# Substitutions in a nanobody directed at a Mycolicibacterium DUF222 domain-containing protein

The target was a DUF222 domain-containing protein from Mycolicibacterium, possibly represented here by a single domain.

Target sequence: MTVLHQPGCNTARPDWITGVAAKLALREGRHDSARDMEIMGWCRAAAMQFVDARIRAFVPLLVERIVSDRIRRERDRRR

Starting nanobody (VHH), numbered sequentially along the chain: EVQLVESGGGVVQPGGSLRLSCVASRITFDLLLMAWYRQTPGNQRDWLATIIFDGLTAYADSVKGRFTVSRDNAKNTVYLQMNSLRPEDTALYYCRDEVKKYWGQGTLVTVSS

Backbone model:
């Protein structure tokens, strides 16, 4: 295994998941730290589905859509 | 239950074109991440192209410029337009839902004079 050029490796990976989770939490508007942690967990779990380098650039969009759909389904069940 | 059904395969001369369809039947999928693969006997399935829910795409170098993946969300359908076909494109072509890990049954494309 050769480690080639990875200019963003040391700073980029955790930031995008945190950013997506924060965006989703803000959109939901519950202002609840336990809920923020729950959304973060869902984002991490969704991100783990996508290890394929061919779609790496799309992964933040896919994670956001998957977790957003889950939040919506949870809201709809409560009604 | 999910079923993906490919169609549009057939026999075509070199340089010809075909459009394959992949329809999610009976159950509406969001089709978040869909891909096309192909397989020849004795080999693993080779990835060709990917399309996500908002229309962004990626292609294998071997088909870039010749193949185009597209989608019609109203019909729950993903397409593969294949142009400038070559004998080495002869294969079973599969679509896959990469999120739910479902494969279609495949459609045969034969490029021969």
């Amino acid at each position: 295994m050769t480690v080639l050029h990875q200019p963003g490796c040391n700073t980029a990976r955790p930031d995008w998941i945190t950013g997506v989770a924060a965006k989703l939490a803000l959109r939901e508007g519950r202002h609840d730290s336990a809920r923020d942690m729950e959304i973060m967990g869902w984002c991490r779990a969704a991100a783990m589905q996508f290890v394929d380098a061919r779609i790496r650039a799309f992964v933040p969009l896919l994670v956001e859509r998957i977790v957003s759909d889950r939040i919506r389904r949870e809201r709809d069940r409560r009604r | 239950e999910v079923q993906l059904v490919e169609s549009g395969g057939g026999v075509v001369q070199p340089g010809g074109s075909l459009r394959l369809s992949c329809v999610a039947s009976r159950i509406t999928f969001d089709l978040l991440l869909m891909a096309w693969y192909r397989q020849t006997p004795g080999n693993q399935r080779d990835w060709l192209a990917t399309i996500i829910f908002d229309g962004l795409t990626a292609y294998a170098d071997s088909v870039k410029g010749r193949f185009t993946v597209s989608r019609d969300n109203a019909k729950n359908t993903v397409y593969l337009q294949m142009n400038s076909l070559r004998p080495e494109d002869t294969a079973l072509y599969y679509c896959r839902d990469e999120v739910k890990k479902y494969w279609g049954q495949g459609t045969l494309v034969t490029v021969s004079s």

All structures were computer models, and the effects on binding were predicted from them rather than measured.

## Step 1: L56F

L56F, in CDR2, made predicted binding much weaker. The nanobody's Leu56 had rested against Phe58, on a target helix, whereas the Phe variant could not be placed reliably. Two aromatic rings can pair favorably, but this position may have required the particular shape of leucine. The starting design remained the parent sequence.

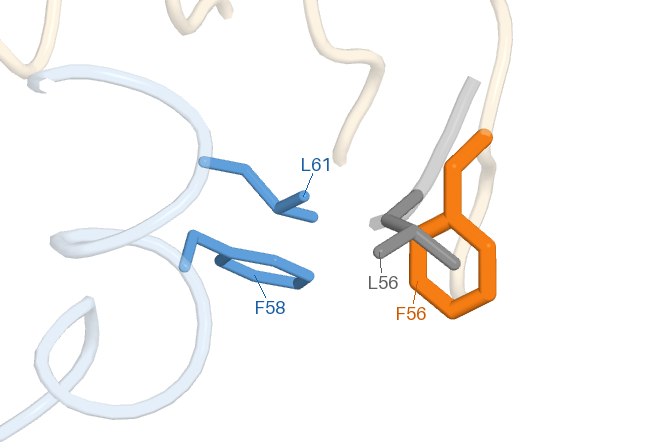
L56F near target Phe58 and Leu61, with the old side chain in gray, the new one in orange and target residues in blue. Here and below, any dashes link polar atoms that lie close in one sampled model; a bond that most other predictions lack is treated as absent in the text.

## Step 2: L32V and L56M

With L32V in CDR1 and L56M in CDR2, predicted affinity fell sharply. Leu32 had lain against target Arg65 and Ile66, and Leu56 against target Phe58, but the variant had no dependable binding geometry. Both replacements were hydrophobic, with valine shorter than leucine and methionine unbranched and more flexible. Their effects could not be separated, and neither was kept.

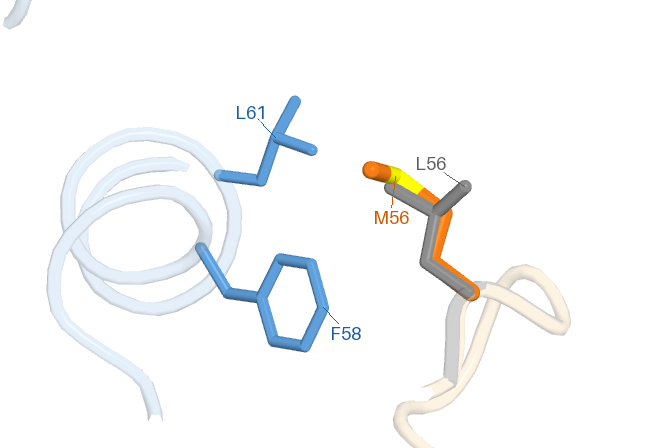
L56M near target Phe58 and Leu61, with the variant superimposed on the parent's pose.

## Step 3: L32N

Predicted affinity was lower with L32N, which was discarded. The model gave no trustworthy placement for this variant. Asparagine resembles leucine in size but ends in a polar amide, probably a poorer partner for target Ile66 and the hydrocarbon stem of target Arg65, both of which Leu32 had touched.

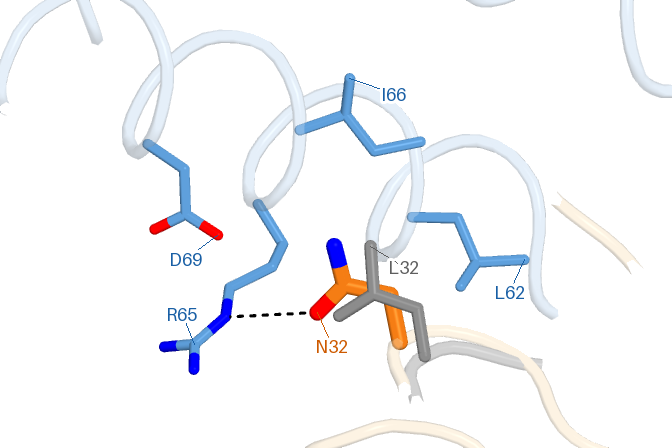
L32N beside target Leu62, Arg65, Ile66 and Asp69.

## Step 4: T57S and V99I

Combining T57S in CDR2 with V99I in CDR3 raised predicted affinity. Ser57, like the threonine before it, only grazed target Phe58, while Ile99 preserved the contact that Val99 had made with target Phe50. The extra carbon of isoleucine may have covered that ring more fully, although neither substitution was tested alone. Both entered the parent sequence.

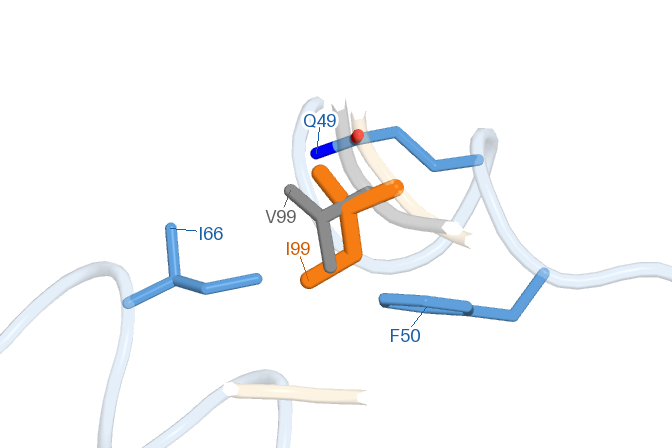
V99I beside target Gln49, Phe50 and Ile66.

## Step 5: L32Y and I52V

The pair L32Y and I52V gave far weaker predicted binding and was rejected. In the parent sequence, Leu32 met target Arg65, and Ile52 of CDR2 nestled among target Phe58, Leu61 and Leu62. The variant's position on the target was uncertain. Tyrosine added bulk at one site while valine removed a carbon from a hydrophobic cluster, and either could have impaired the fit.

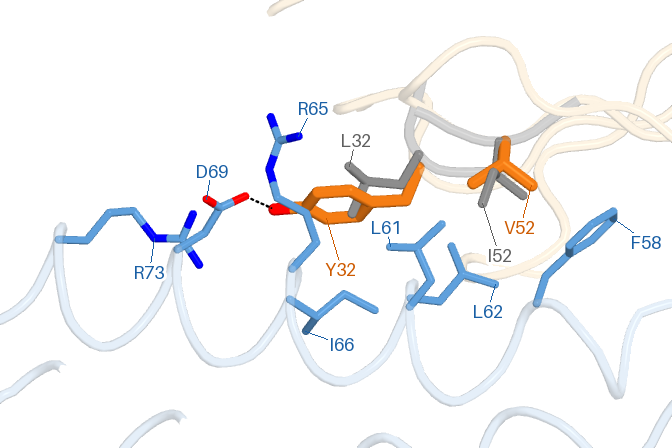
L32Y and I52V with target Phe58, Leu61, Leu62, Arg65, Ile66, Asp69 and Arg73.

## Step 6: D54N

D54N, in CDR2, strengthened predicted binding. The nanobody's residue 54 made only marginal contact with target Leu61 before and after, so the contacts did not explain the gain. One possibility was that a neutral amide cost less than a charged carboxylate to hold beside a hydrophobic surface. Asn54 was carried forward.

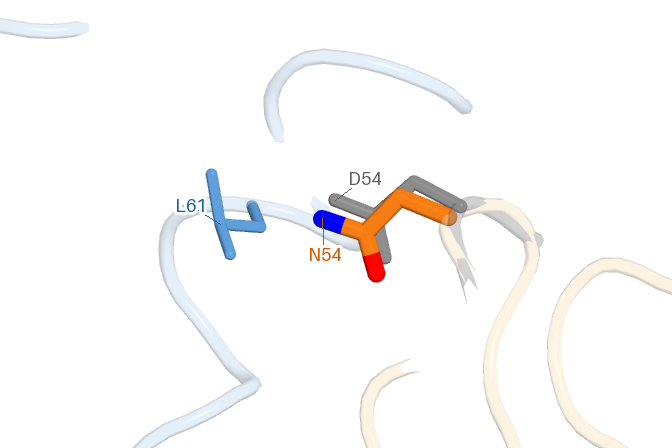
D54N next to target Leu61.

## Step 7: L32H

L32H lowered predicted affinity. His32 maintained leucine's contact with target Arg65 and added a hydrogen bond to target Asp69. Such a bond competes with water and may have been worth too little to offset the loss of leucine's nonpolar surface and shape. The parent sequence kept Leu32.

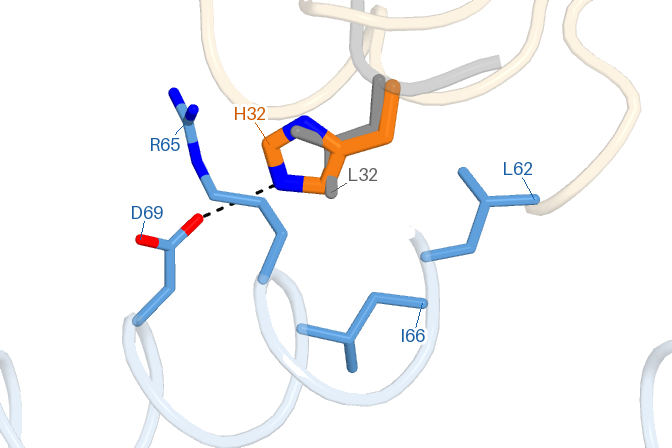
L32H among target Leu62, Arg65, Ile66 and Asp69.

## Step 8: L32E and F53Q

Predicted affinity dropped steeply when L32E was paired with F53Q, and both were set aside. Leu32 had touched target Arg65, and Phe53 of CDR2 had spanned target Leu61, Leu62 and Arg65. No reliable complex emerged for the variant. Glutamate could in principle pair with Arg65, but it also brought negative charge toward target Asp69, while glutamine replaced a broad nonpolar ring. The loss could not be assigned to either alone.

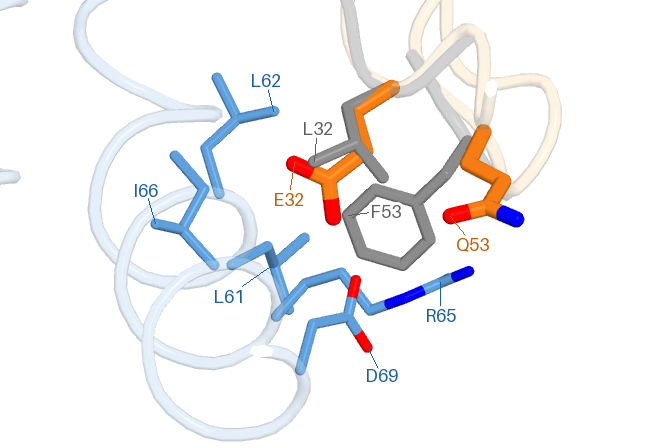
L32E and F53Q, superimposed on the parent's pose, with target Leu61, Leu62, Arg65, Ile66 and Asp69.

## Step 9: L32Y and F53L

L32Y together with F53L left predicted binding much weaker. The variant could not be docked with confidence, leaving it unknown whether anything replaced the contacts of Leu32 with target Arg65 or of Phe53 with target Leu61, Leu62 and Arg65. Moving the aromatic ring from position 53 to 32 kept the pair largely hydrophobic, which suggested that the placement of bulk mattered. The parent sequence was unchanged.

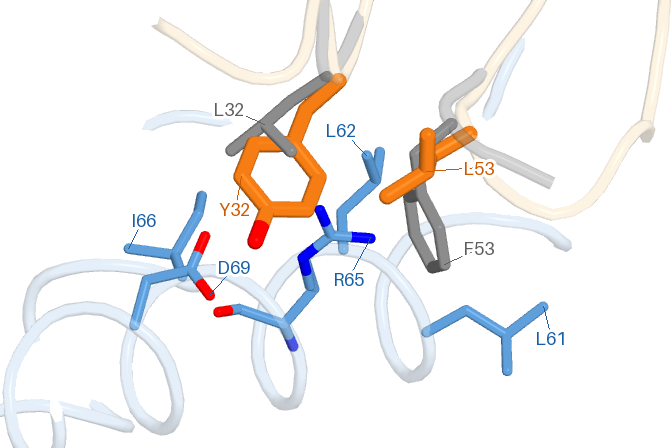
L32Y and F53L, overlaid on the parent's pose, with target Leu61, Leu62, Arg65, Ile66 and Asp69.

## Step 10: L56I

For L56I, predicted affinity was far lower. Ile56 still lay against target Phe58, so no lost contact accounted for the result. Isoleucine is an isomer of leucine that branches closer to the backbone. Taken with L56F, this pointed to a need for leucine's shape rather than hydrophobicity alone, and Leu56 was retained.

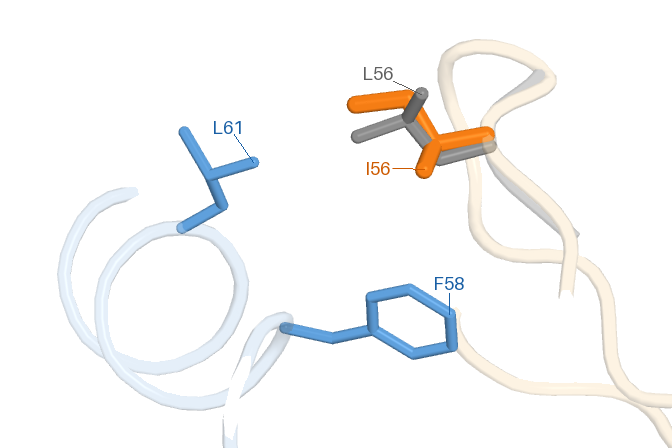
L56I near target Phe58 and Leu61.

## Step 11: L32F

Predicted binding was weaker with L32F. Whereas Leu32 touched target Arg65, Phe32 also reached target Leu62 and Ile66, so broader contact did not bring a benefit. Since asparagine and histidine had also fared worse, the site appeared to prefer a medium-sized aliphatic side chain to either a polar group or a ring. The substitution was dropped.

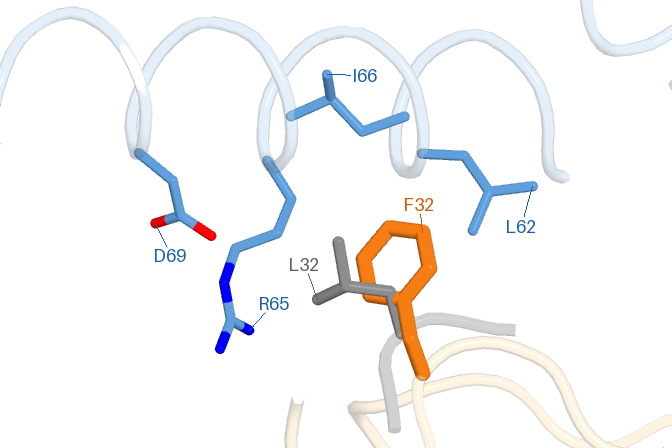
L32F among target Leu62, Arg65, Ile66 and Asp69.

## Step 12: I52D and L56I

Introducing I52D and L56I caused a large fall in predicted affinity. Ile52 had sat against target Phe58 and Leu62, and Leu56 against Phe58, but the variant had no well-defined binding mode. Burying a carboxylate among these residues would be expected to be costly. However, L56I had produced a large loss by itself, so the contribution of I52D remained unresolved. Neither was adopted.

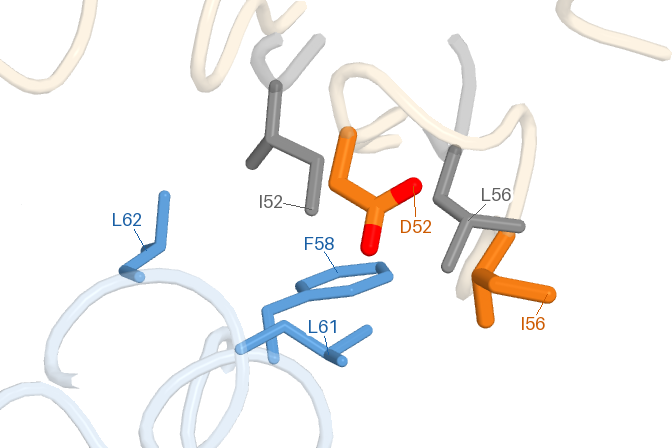
I52D and L56I with target Phe58, Leu61 and Leu62.

## Step 13: F53W

Predicted affinity fell with F53W. Trp53 contacted the same target residues as Phe53, namely Leu61, Leu62 and Arg65, so the contacts offered no direct explanation. The larger indole may have fitted this face of the helix less snugly. Phe53 stayed in the parent sequence.

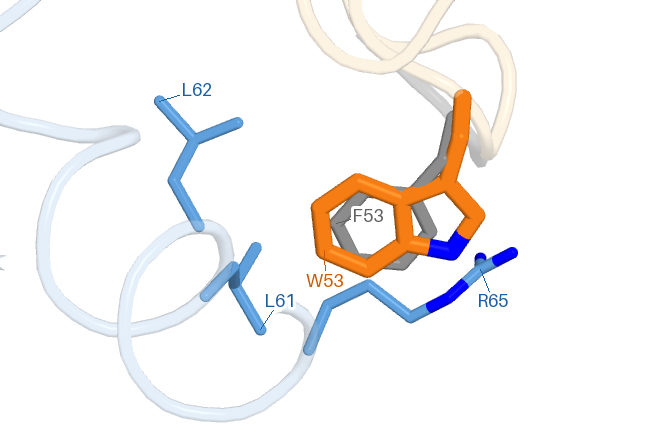
F53W against target Leu61, Leu62 and Arg65.

## Step 14: S57R and I99P

The variant carrying S57R and I99P had much lower predicted affinity and was not pursued. Ser57 had only brushed target Phe58, while Ile99 had pressed against target Phe50. The model could not settle on a pose for the variant. Proline may have distorted CDR3 or covered Phe50 poorly, and arginine added charge to a binder facing an arginine-rich target, but the two effects were not distinguished.

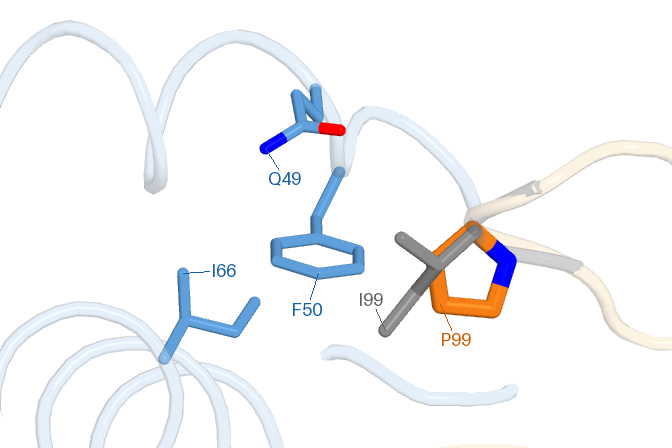
I99P near target Gln49, Phe50 and Ile66, with the variant superimposed on the parent's pose.

## Step 15: D30P

D30P, in CDR1, left predicted affinity essentially unchanged. Asp30 had been close to the similarly charged target Asp69, and Pro30 removed that pairing and made contact with target Arg65. Either the repulsion was minor or the constraint that proline placed on the loop offset any benefit. The parent sequence kept Asp30.

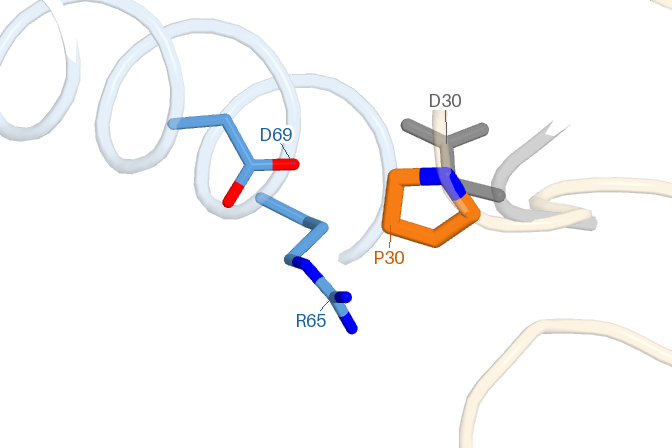
D30P near target Arg65 and Asp69.

## Step 16: S57Y

Predicted affinity rose with S57Y. Tyr57, like serine, made only glancing contact with target Phe58, but the surrounding interface shifted. The nanobody's framework Trp47 and CDR2 Ala58 gained contacts with target Ile55, and its Thr50 gained one with target Phe58. Meanwhile, its Leu33 lost contact with target Phe50 and Ile55. Tyrosine therefore seemed to act indirectly, perhaps by adjusting how CDR2 and the adjacent framework sat on the target. The substitution was accepted.

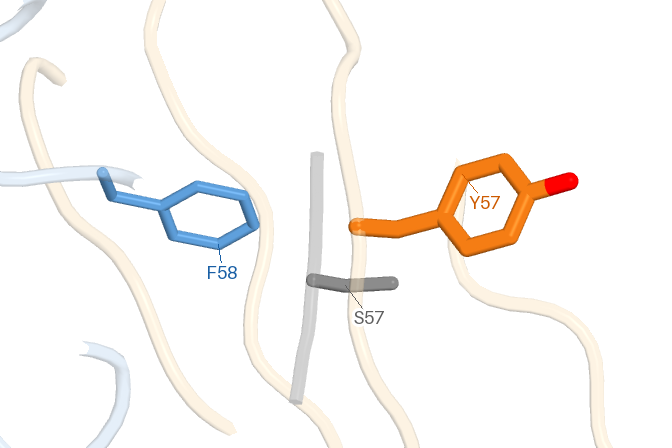
S57Y next to target Phe58.

## Resulting design

The best design came from step 16 and differed from the start by D54N, T57Y (by way of serine) and V99I. Its predicted binding was much stronger than that of the starting nanobody, and its interface was modelled with confidence.

Final sequence: EVQLVESGGGVVQPGGSLRLSCVASRITFDLLLMAWYRQTPGNQRDWLATIIFNGLYAYADSVKGRFTVSRDNAKNTVYLQMNSLRPEDTALYYCRDEIKKYWGQGTLVTVSS

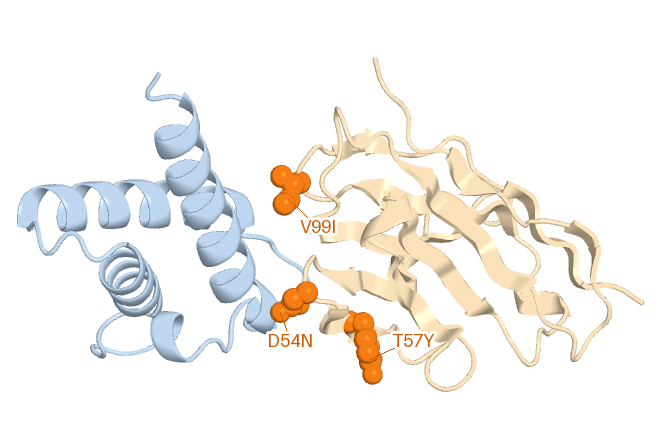
The final complex, with the target in pale blue, the nanobody in pale orange and side chains that differ from the start as orange spheres.

## What the predictions favored

The predictions favored closely fitted nonpolar side chains over the target's helical surface of Phe58, Leu61, Leu62 and the stem of Arg65. On the nanobody, CDR2 carried most of this interface, with Ile52 against Phe58, Leu61 and Leu62, Phe53 against Leu61, Leu62 and Arg65, and Leu56 against Phe58. From CDR1, Leu32 met Arg65, and from CDR3, Ile99 covered target Phe50. The nanobody's Leu33, Trp47, Thr50 and Ala58 completed the interface, extending it to the target's loop residues Arg54 and Ile55, but were never varied.

Within the nanobody, the models preferred leucine at 32 and 56 and phenylalanine at 53. Support for isoleucine at 52 and 99 came only from paired substitutions. The gains from single substitutions arose at the rim, with neutral asparagine at 54 and tyrosine at 57, while position 30 accepted aspartate or proline about equally.

The predictions argued against polar or aromatic residues at 32, tryptophan at 53, and phenylalanine or even isoleucine at 56. Every variant that altered Leu32, Ile52, Phe53 or Leu56 had lower predicted affinity, including those that added a hydrogen bond or touched more of the target.